# Substitutions in a nanobody against a Bacillales DUF3221 domain-containing protein

Target sequence: MKKLLTLFVAWSFLIAGCGQEQANDLEDQDSTSKQQEGIIVDIRETQDGRSQILVVPNISEEDISNKKEDELLNLAQEKEGAYYGFETSKYKELEVGAHVIVYWDGAQLDSDPPQRGIEKIDVVPK

Starting nanobody (VHH): EVQLVESGGGLVQPGRSLTLSCAASGFTSSIDIMGWYRQAPGKQRELVALISGGSTYYADSVKGRFTISRDNAKNSIYLQMNSLRPEDTALYYCAKDDGKFFSPKPEDYDYWGQGTQVTVSS

The two are predicted to dock like this:
Amino acid sequence: MKKLLTLFVAWSFLIAGCGQEQANDLEDQDSTSKQQEGIIVDIRETQDGRSQILVVPNISEEDISNKKEDELLNLAQEKEGAYYGFETSKYKELEVGAHVIVYWDGAQLDSDPPQRGIEKIDVVPK
Amino acid sequence: EVQLVESGGGLVQPGRSLTLSCAASGFTSSIDIMGWYRQAPGKQRELVALISGGSTYYADSVKGRFTISRDNAKNSIYLQMNSLRPEDTALYYCAKDDGKFFSPKPEDYDYWGQGTQVTVSS
């Protein structure tokens, strides 16, 4: 159970996920992994097999309901969301509205929202 | 098809500056990701700096010393390298991705130049 990540889940109890996976132990001397927990608000794919998701922390699925793309982008900017790119074949079943924890190495393009690669993505069960 | 040609490498003393250039043919979009990797002898190729649509990334080892820029009219990117150190010695490669999403991994880049050597030595 990753209980140390619960502070990123300032979440209504409609997110009744019974247990986050146990938090990984962070080592100060290495600091190689970064994490972001949030909701996928947009997914895009390229023809050559690359995918990008937009993940926004500290929102609910209801916060993205009935929003257009530009409104979702504004929400991501306001809430410090980020884009995450990866090979489509690695994660085929991600959906808008899914609750995820994304692990990344700290490298990012400084756009707003920033753009990041990934180390892995965990889907948090309802 | 895209071809990338680097120039501007050379031998310089520590503390000095160099500007690298990379001219692209077939450049199709201002949001394409372009940037610089470097490879020192016996080391893995490492990301130095990227630019896309005015947004940038710098490796921690070069932040504050190196500046990447783009001139869209010339289909070129540049790397201004200030306060050079011996550990900056490497073969510097220009790389481009066809407007795909950010990745720090060199295997995700489709186009590479031949490289330009930078040697920082007293």

The site on the DUF3221 domain-containing protein had two main parts. The binder's CDR2 and part of CDR3 lay along a target loop running from D105 to I118, while other CDR3 residues faced the strands and connecting loop around target T46, D48, R50 and Q52. Numbering is sequential along each chain and follows no antibody scheme.

Nothing was measured in the lab: all structures were predicted, and each effect was judged from how the model rated the interface. Each round started from the incumbent, the best design up to that point.

## Round 1: Y57V and S103I

Binder Y57 in CDR2 rested on target A107 and Q108, while S103 in CDR3 grazed target R50. Predicted binding was reduced, and the starting design stayed. The variant could not be placed reliably, although valine may have been too short to cover the loop as tyrosine had.

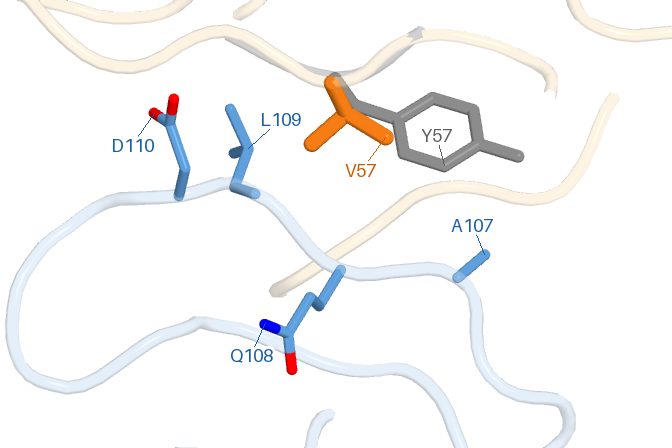
Y57V overlaid on the earlier pose near target A107 to D110, with the old side chain gray, the new one orange and target residues blue. Here and below, any dashes link polar atoms that lie close in one sampled model; the text counts only contacts that most of the models share.

## Round 2: I33E and F102L

In CDR1, I33 brushed target L109; in CDR3, F102 nestled among target A107, Q108, L109, Q115 and R116. The modelled interaction got weaker, and the pair was dropped. No trustworthy pose emerged. A charge beside a hydrophobic leucine was one plausible cost, but either substitution could have been responsible.

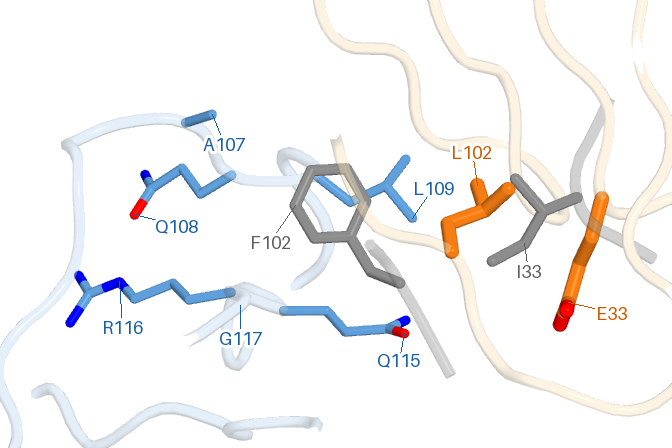
F102L and I33E on the earlier pose, with target A107 to L109 and Q115 to G117.

## Round 3: S55T and P104Y

Binder S55 in CDR2 sat against target S111, and P104 in CDR3 lightly touched target D105, A107 and G117. This variant was predicted to bind more weakly and was set aside. Its placement was uncertain; both substitutions added bulk, which may have crowded the target loop.

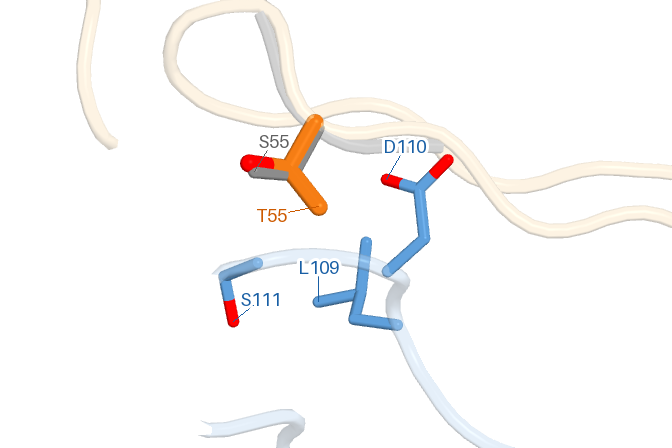
S55T on the earlier pose, beside target L109, D110 and S111.

## Round 4: F102I and S103F

These CDR3 neighbours faced different parts of the site, F102 lying against the target loop and S103 just reaching target R50. The incumbent held, as predicted binding fell. Without a dependable pose, the effect of branching near the backbone at 102 could not be told from that of a large ring at 103.

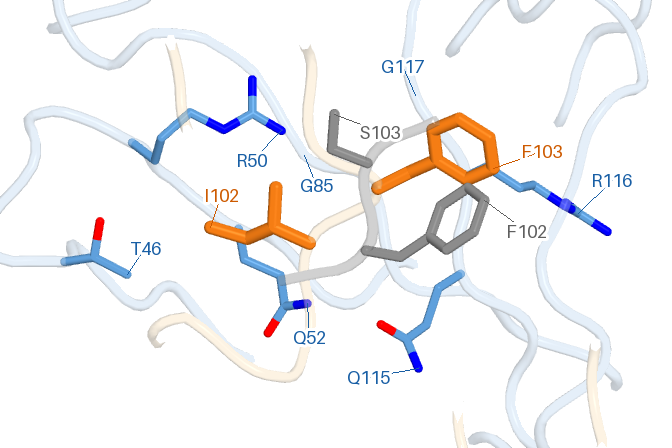
F102I and S103F with target T46, R50, Q52, G85 and Q115 to G117.

## Round 5: Y57Q and K100F

Binder Y57 covered target A107 and Q108, and K100 in CDR3 formed a salt bridge with target D48. The pair weakened the modelled interaction and was discarded. New contacts could not be assigned, but phenylalanine cannot supply lysine's charge, and glutamine lacks tyrosine's broad ring.

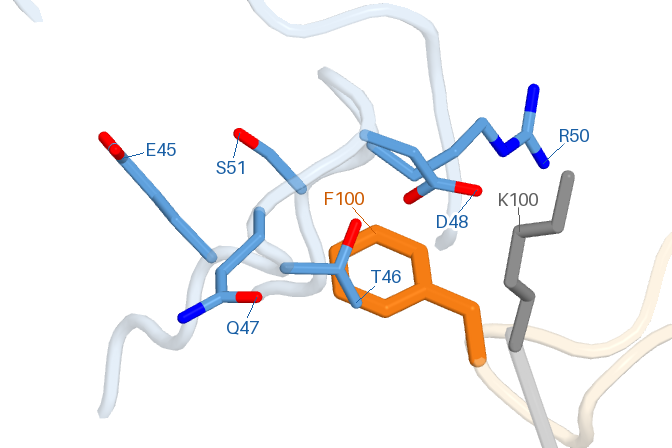
K100F on the earlier pose, near target E45 to D48, R50 and S51.

## Round 6: S52I and D108R

In CDR2, S52 skimmed target L109. In CDR3, D108 made a salt bridge with target R50, though it also lay near the like charge of target E87. Predicted binding was reduced, and neither substitution was kept. The model settled on no convincing arrangement; placing arginine opposite target R50 may have turned attraction into repulsion.

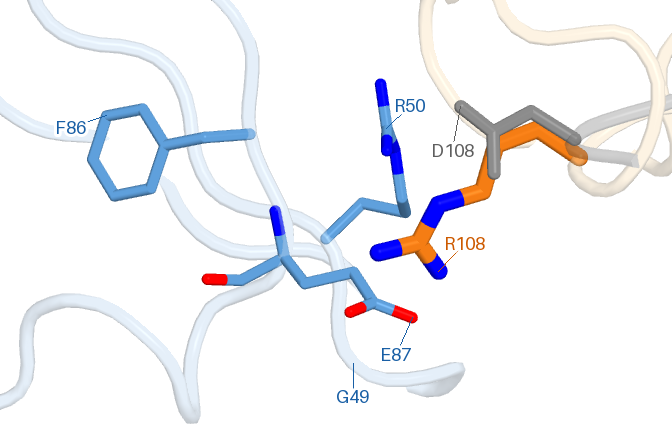
D108R on the earlier pose, with target G49, R50, F86 and E87.

## Round 7: T56K and Y57Q

Binder T56 in CDR2 hydrogen-bonded to target D110 through both backbone and side chain, next to where Y57 met target A107 and Q108. Weaker binding was predicted, leaving the incumbent in place. The geometry was unresolved, but any attraction between lysine and target D110 apparently failed to offset the pair's costs.

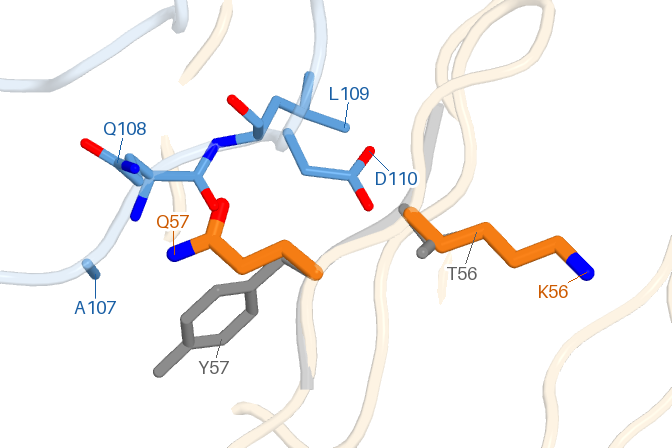
Y57Q and T56K on the earlier pose, along target A107 to D110.

## Round 8: Y57Q and D108G

This round replaced both the binder ring lying on target A107 and Q108 and the binder carboxylate paired with target R50. The modelled interaction weakened, and the variant was dropped. No reliable pose was found, perhaps because support was removed from both parts of the site.

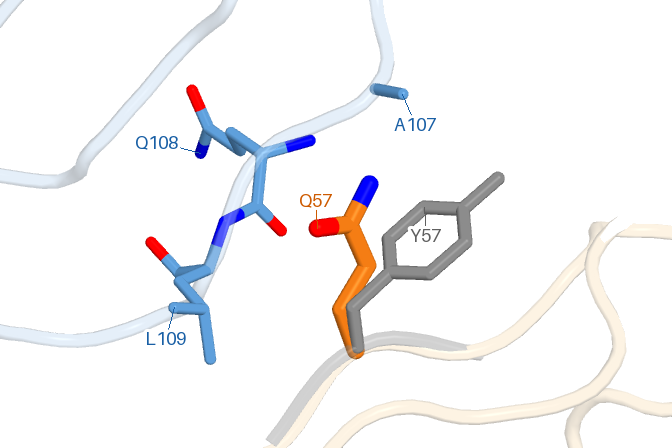
Y57Q on the earlier pose, beside target A107, Q108 and L109.

## Round 9: K100F

Binder K100, the salt-bridge partner of target D48, was replaced alone. The variant was predicted to bind more weakly and was not retained. Its contacts were uncertain, but the lost charge pair was a likely cause. Round 5 therefore said little about Y57Q itself.

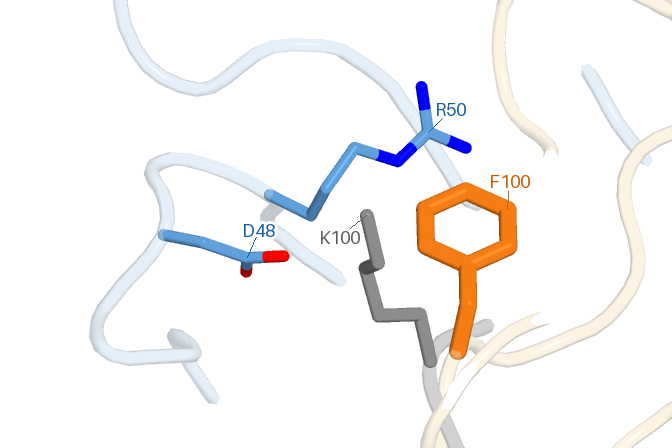
K100F on the earlier pose, with target D48 and R50.

## Round 10: S55T

Binder S55, lying against target S111, gained a methyl group. That sufficed to reduce predicted binding, so serine stayed. No firm pose showed why, though a branched side chain may have fitted poorly. This substitution could also have accounted for round 3, leaving the effect of P104Y open.

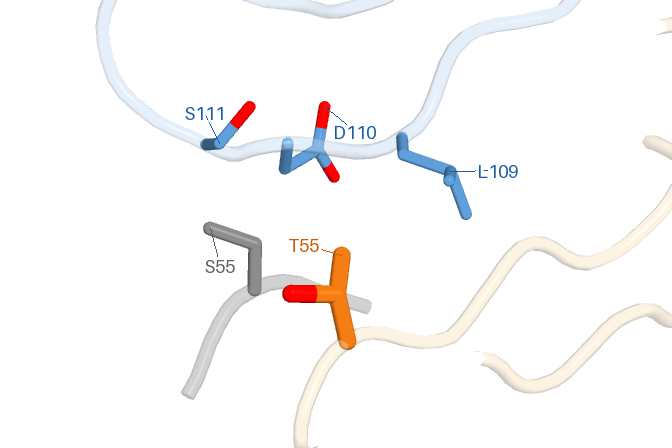
S55T with target L109, D110 and S111.

## Round 11: P104T

Binder P104 made only glancing contact with target D105, A107 and G117. With threonine there, predicted binding improved, and the variant became the incumbent. T104 formed a hydrogen bond to target D105. Proline has no donor to offer, so this bond probably explained the gain, possibly helped by a freer backbone.

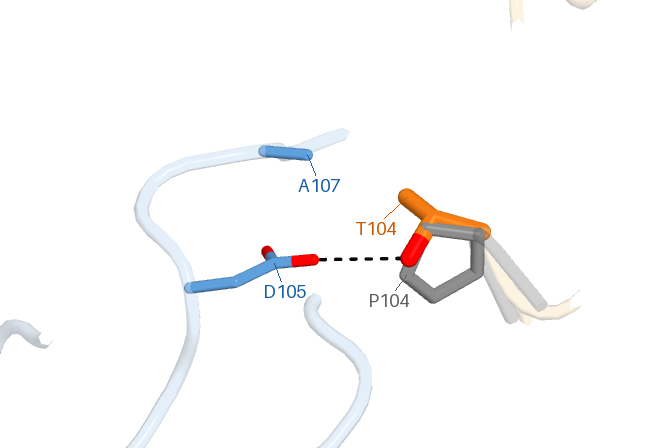
P104T near target D105 and A107, with the old binder laid onto the new pose.

## Round 12: I33L and F102M

In the incumbent, I33 had no steady target contact, while F102 lay among target A107, Q108, L109, Q115 and R116. The modelled interaction got much stronger, and both substitutions were carried forward.

M102 kept the same partners, L33 just reached target L109, and binder Y57 now also leaned on that leucine. Flexible, unbranched methionine may have fitted the loop better than phenylalanine, leucine or isoleucine, letting neighbouring hydrophobic groups settle. Still, the contact changes were modest for so large a gain, and neither substitution was tested alone.

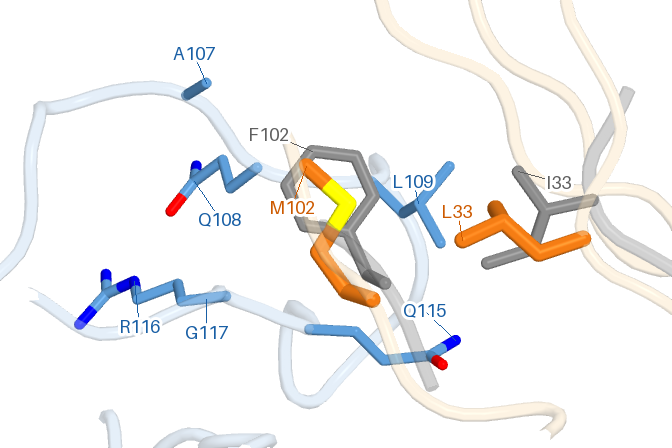
F102M and I33L with target A107 to L109 and Q115 to G117.

## Round 13: D97I and F101T

In the incumbent's CDR3, D97 formed a salt bridge with target R50, and F101 spread across target T46, R50, S51 and Q52. The variant was predicted to bind more tightly and became the incumbent.

The pose shifted. T101 lay against target R50 and hydrogen-bonded to it, I97 only grazed it, and binder D108 regained a salt bridge with it. Binder S55 lost its packing against target L109. The rearranged partners may have suited the arginine better, although the credit belonged to the pair.

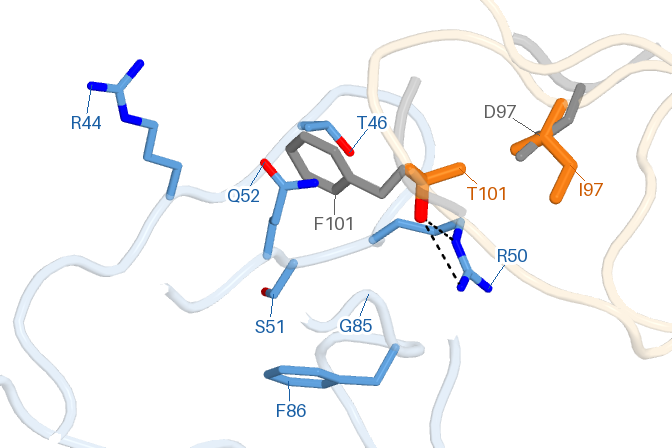
F101T and D97I with target R44, T46, R50 to Q52, G85 and F86.

## Round 14: L50Y

Binder L50 in CDR2 made marginal contact with target L109. Predicted binding was sharply reduced, and leucine was retained.

Y50 did press against target L109, as did binder S52 and S55, while L33 met target R50. But the pose had moved, separating binder S55 from target S111 and binder Y57 from target Q108. The larger ring probably displaced CDR2 along the loop, outweighing both the new packing and the relief of a like-charge approach between binder D98 and target D48.

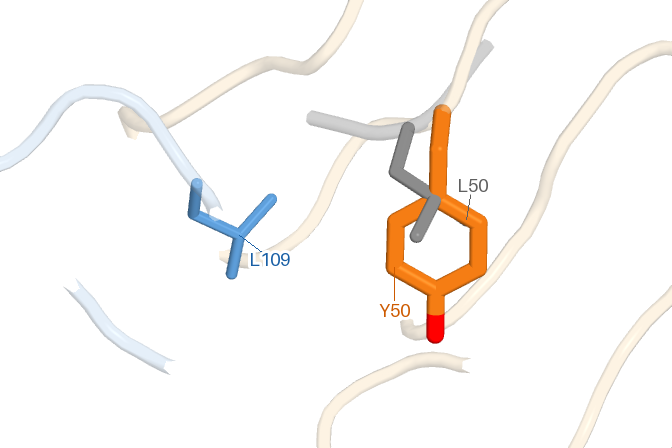
L50Y beside target L109.

## Round 15: T56I and I97D

Binder T56 held target D110 through backbone and side-chain hydrogen bonds, and I97 brushed target R50. The modelled interaction got weaker, so the incumbent stood.

I56 preserved the backbone bonds but lost the side-chain bond, and D97 did not recover its earlier salt bridge. The missing hydroxyl, an unpaired charge, or both could have caused the decline.

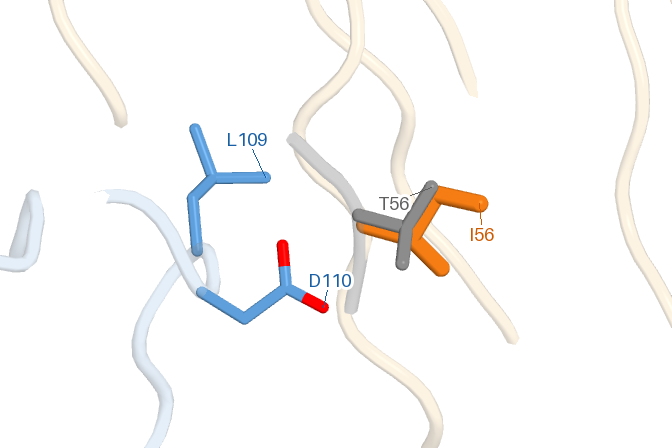
T56I with target L109 and D110.

## The final incumbent: I33L, D97I, F101T, F102M and P104T

The best design came from round 13. It had a confidently modelled interface and was predicted to bind far more tightly than the start.

Final sequence: EVQLVESGGGLVQPGRSLTLSCAASGFTSSIDLMGWYRQAPGKQRELVALISGGSTYYADSVKGRFTISRDNAKNSIYLQMNSLRPEDTALYYCAKIDGKTMSTKPEDYDYWGQGTQVTVSS

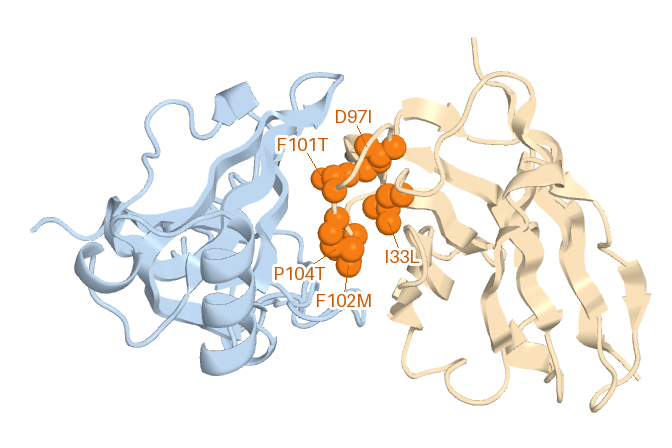
The whole final complex, with the target pale blue, the binder pale orange and side chains that differ from the start as orange spheres.

## What this target wanted from a binder

Along the target loop, the predictions favored well-fitted hydrophobic packing: binder L33, Y57 and M102 gathered around target L109, with M102 also reaching target Q115 and R116. Small hydroxyl-bearing residues flanked them, with S55 against target S111, T56 bonded to target D110, and T104 bonded to target D105. Of these preferences, only those at 55 and 104 were isolated by single substitutions.

At target R50, the favored arrangement combined a small polar residue at binder 101, a carboxylate at 108 and an uncharged isoleucine at 97. Lysine at binder 100 was preferred to phenylalanine in the starting design, although its salt bridge was absent from the final interface.

The predictions disfavored extra bulk at binder 50 and 55, as well as every paired substitution that removed the ring of Y57, the hydroxyl of T56 or the negative charge of D108. Added packing did not help when it came with CDR2 shifting out of place.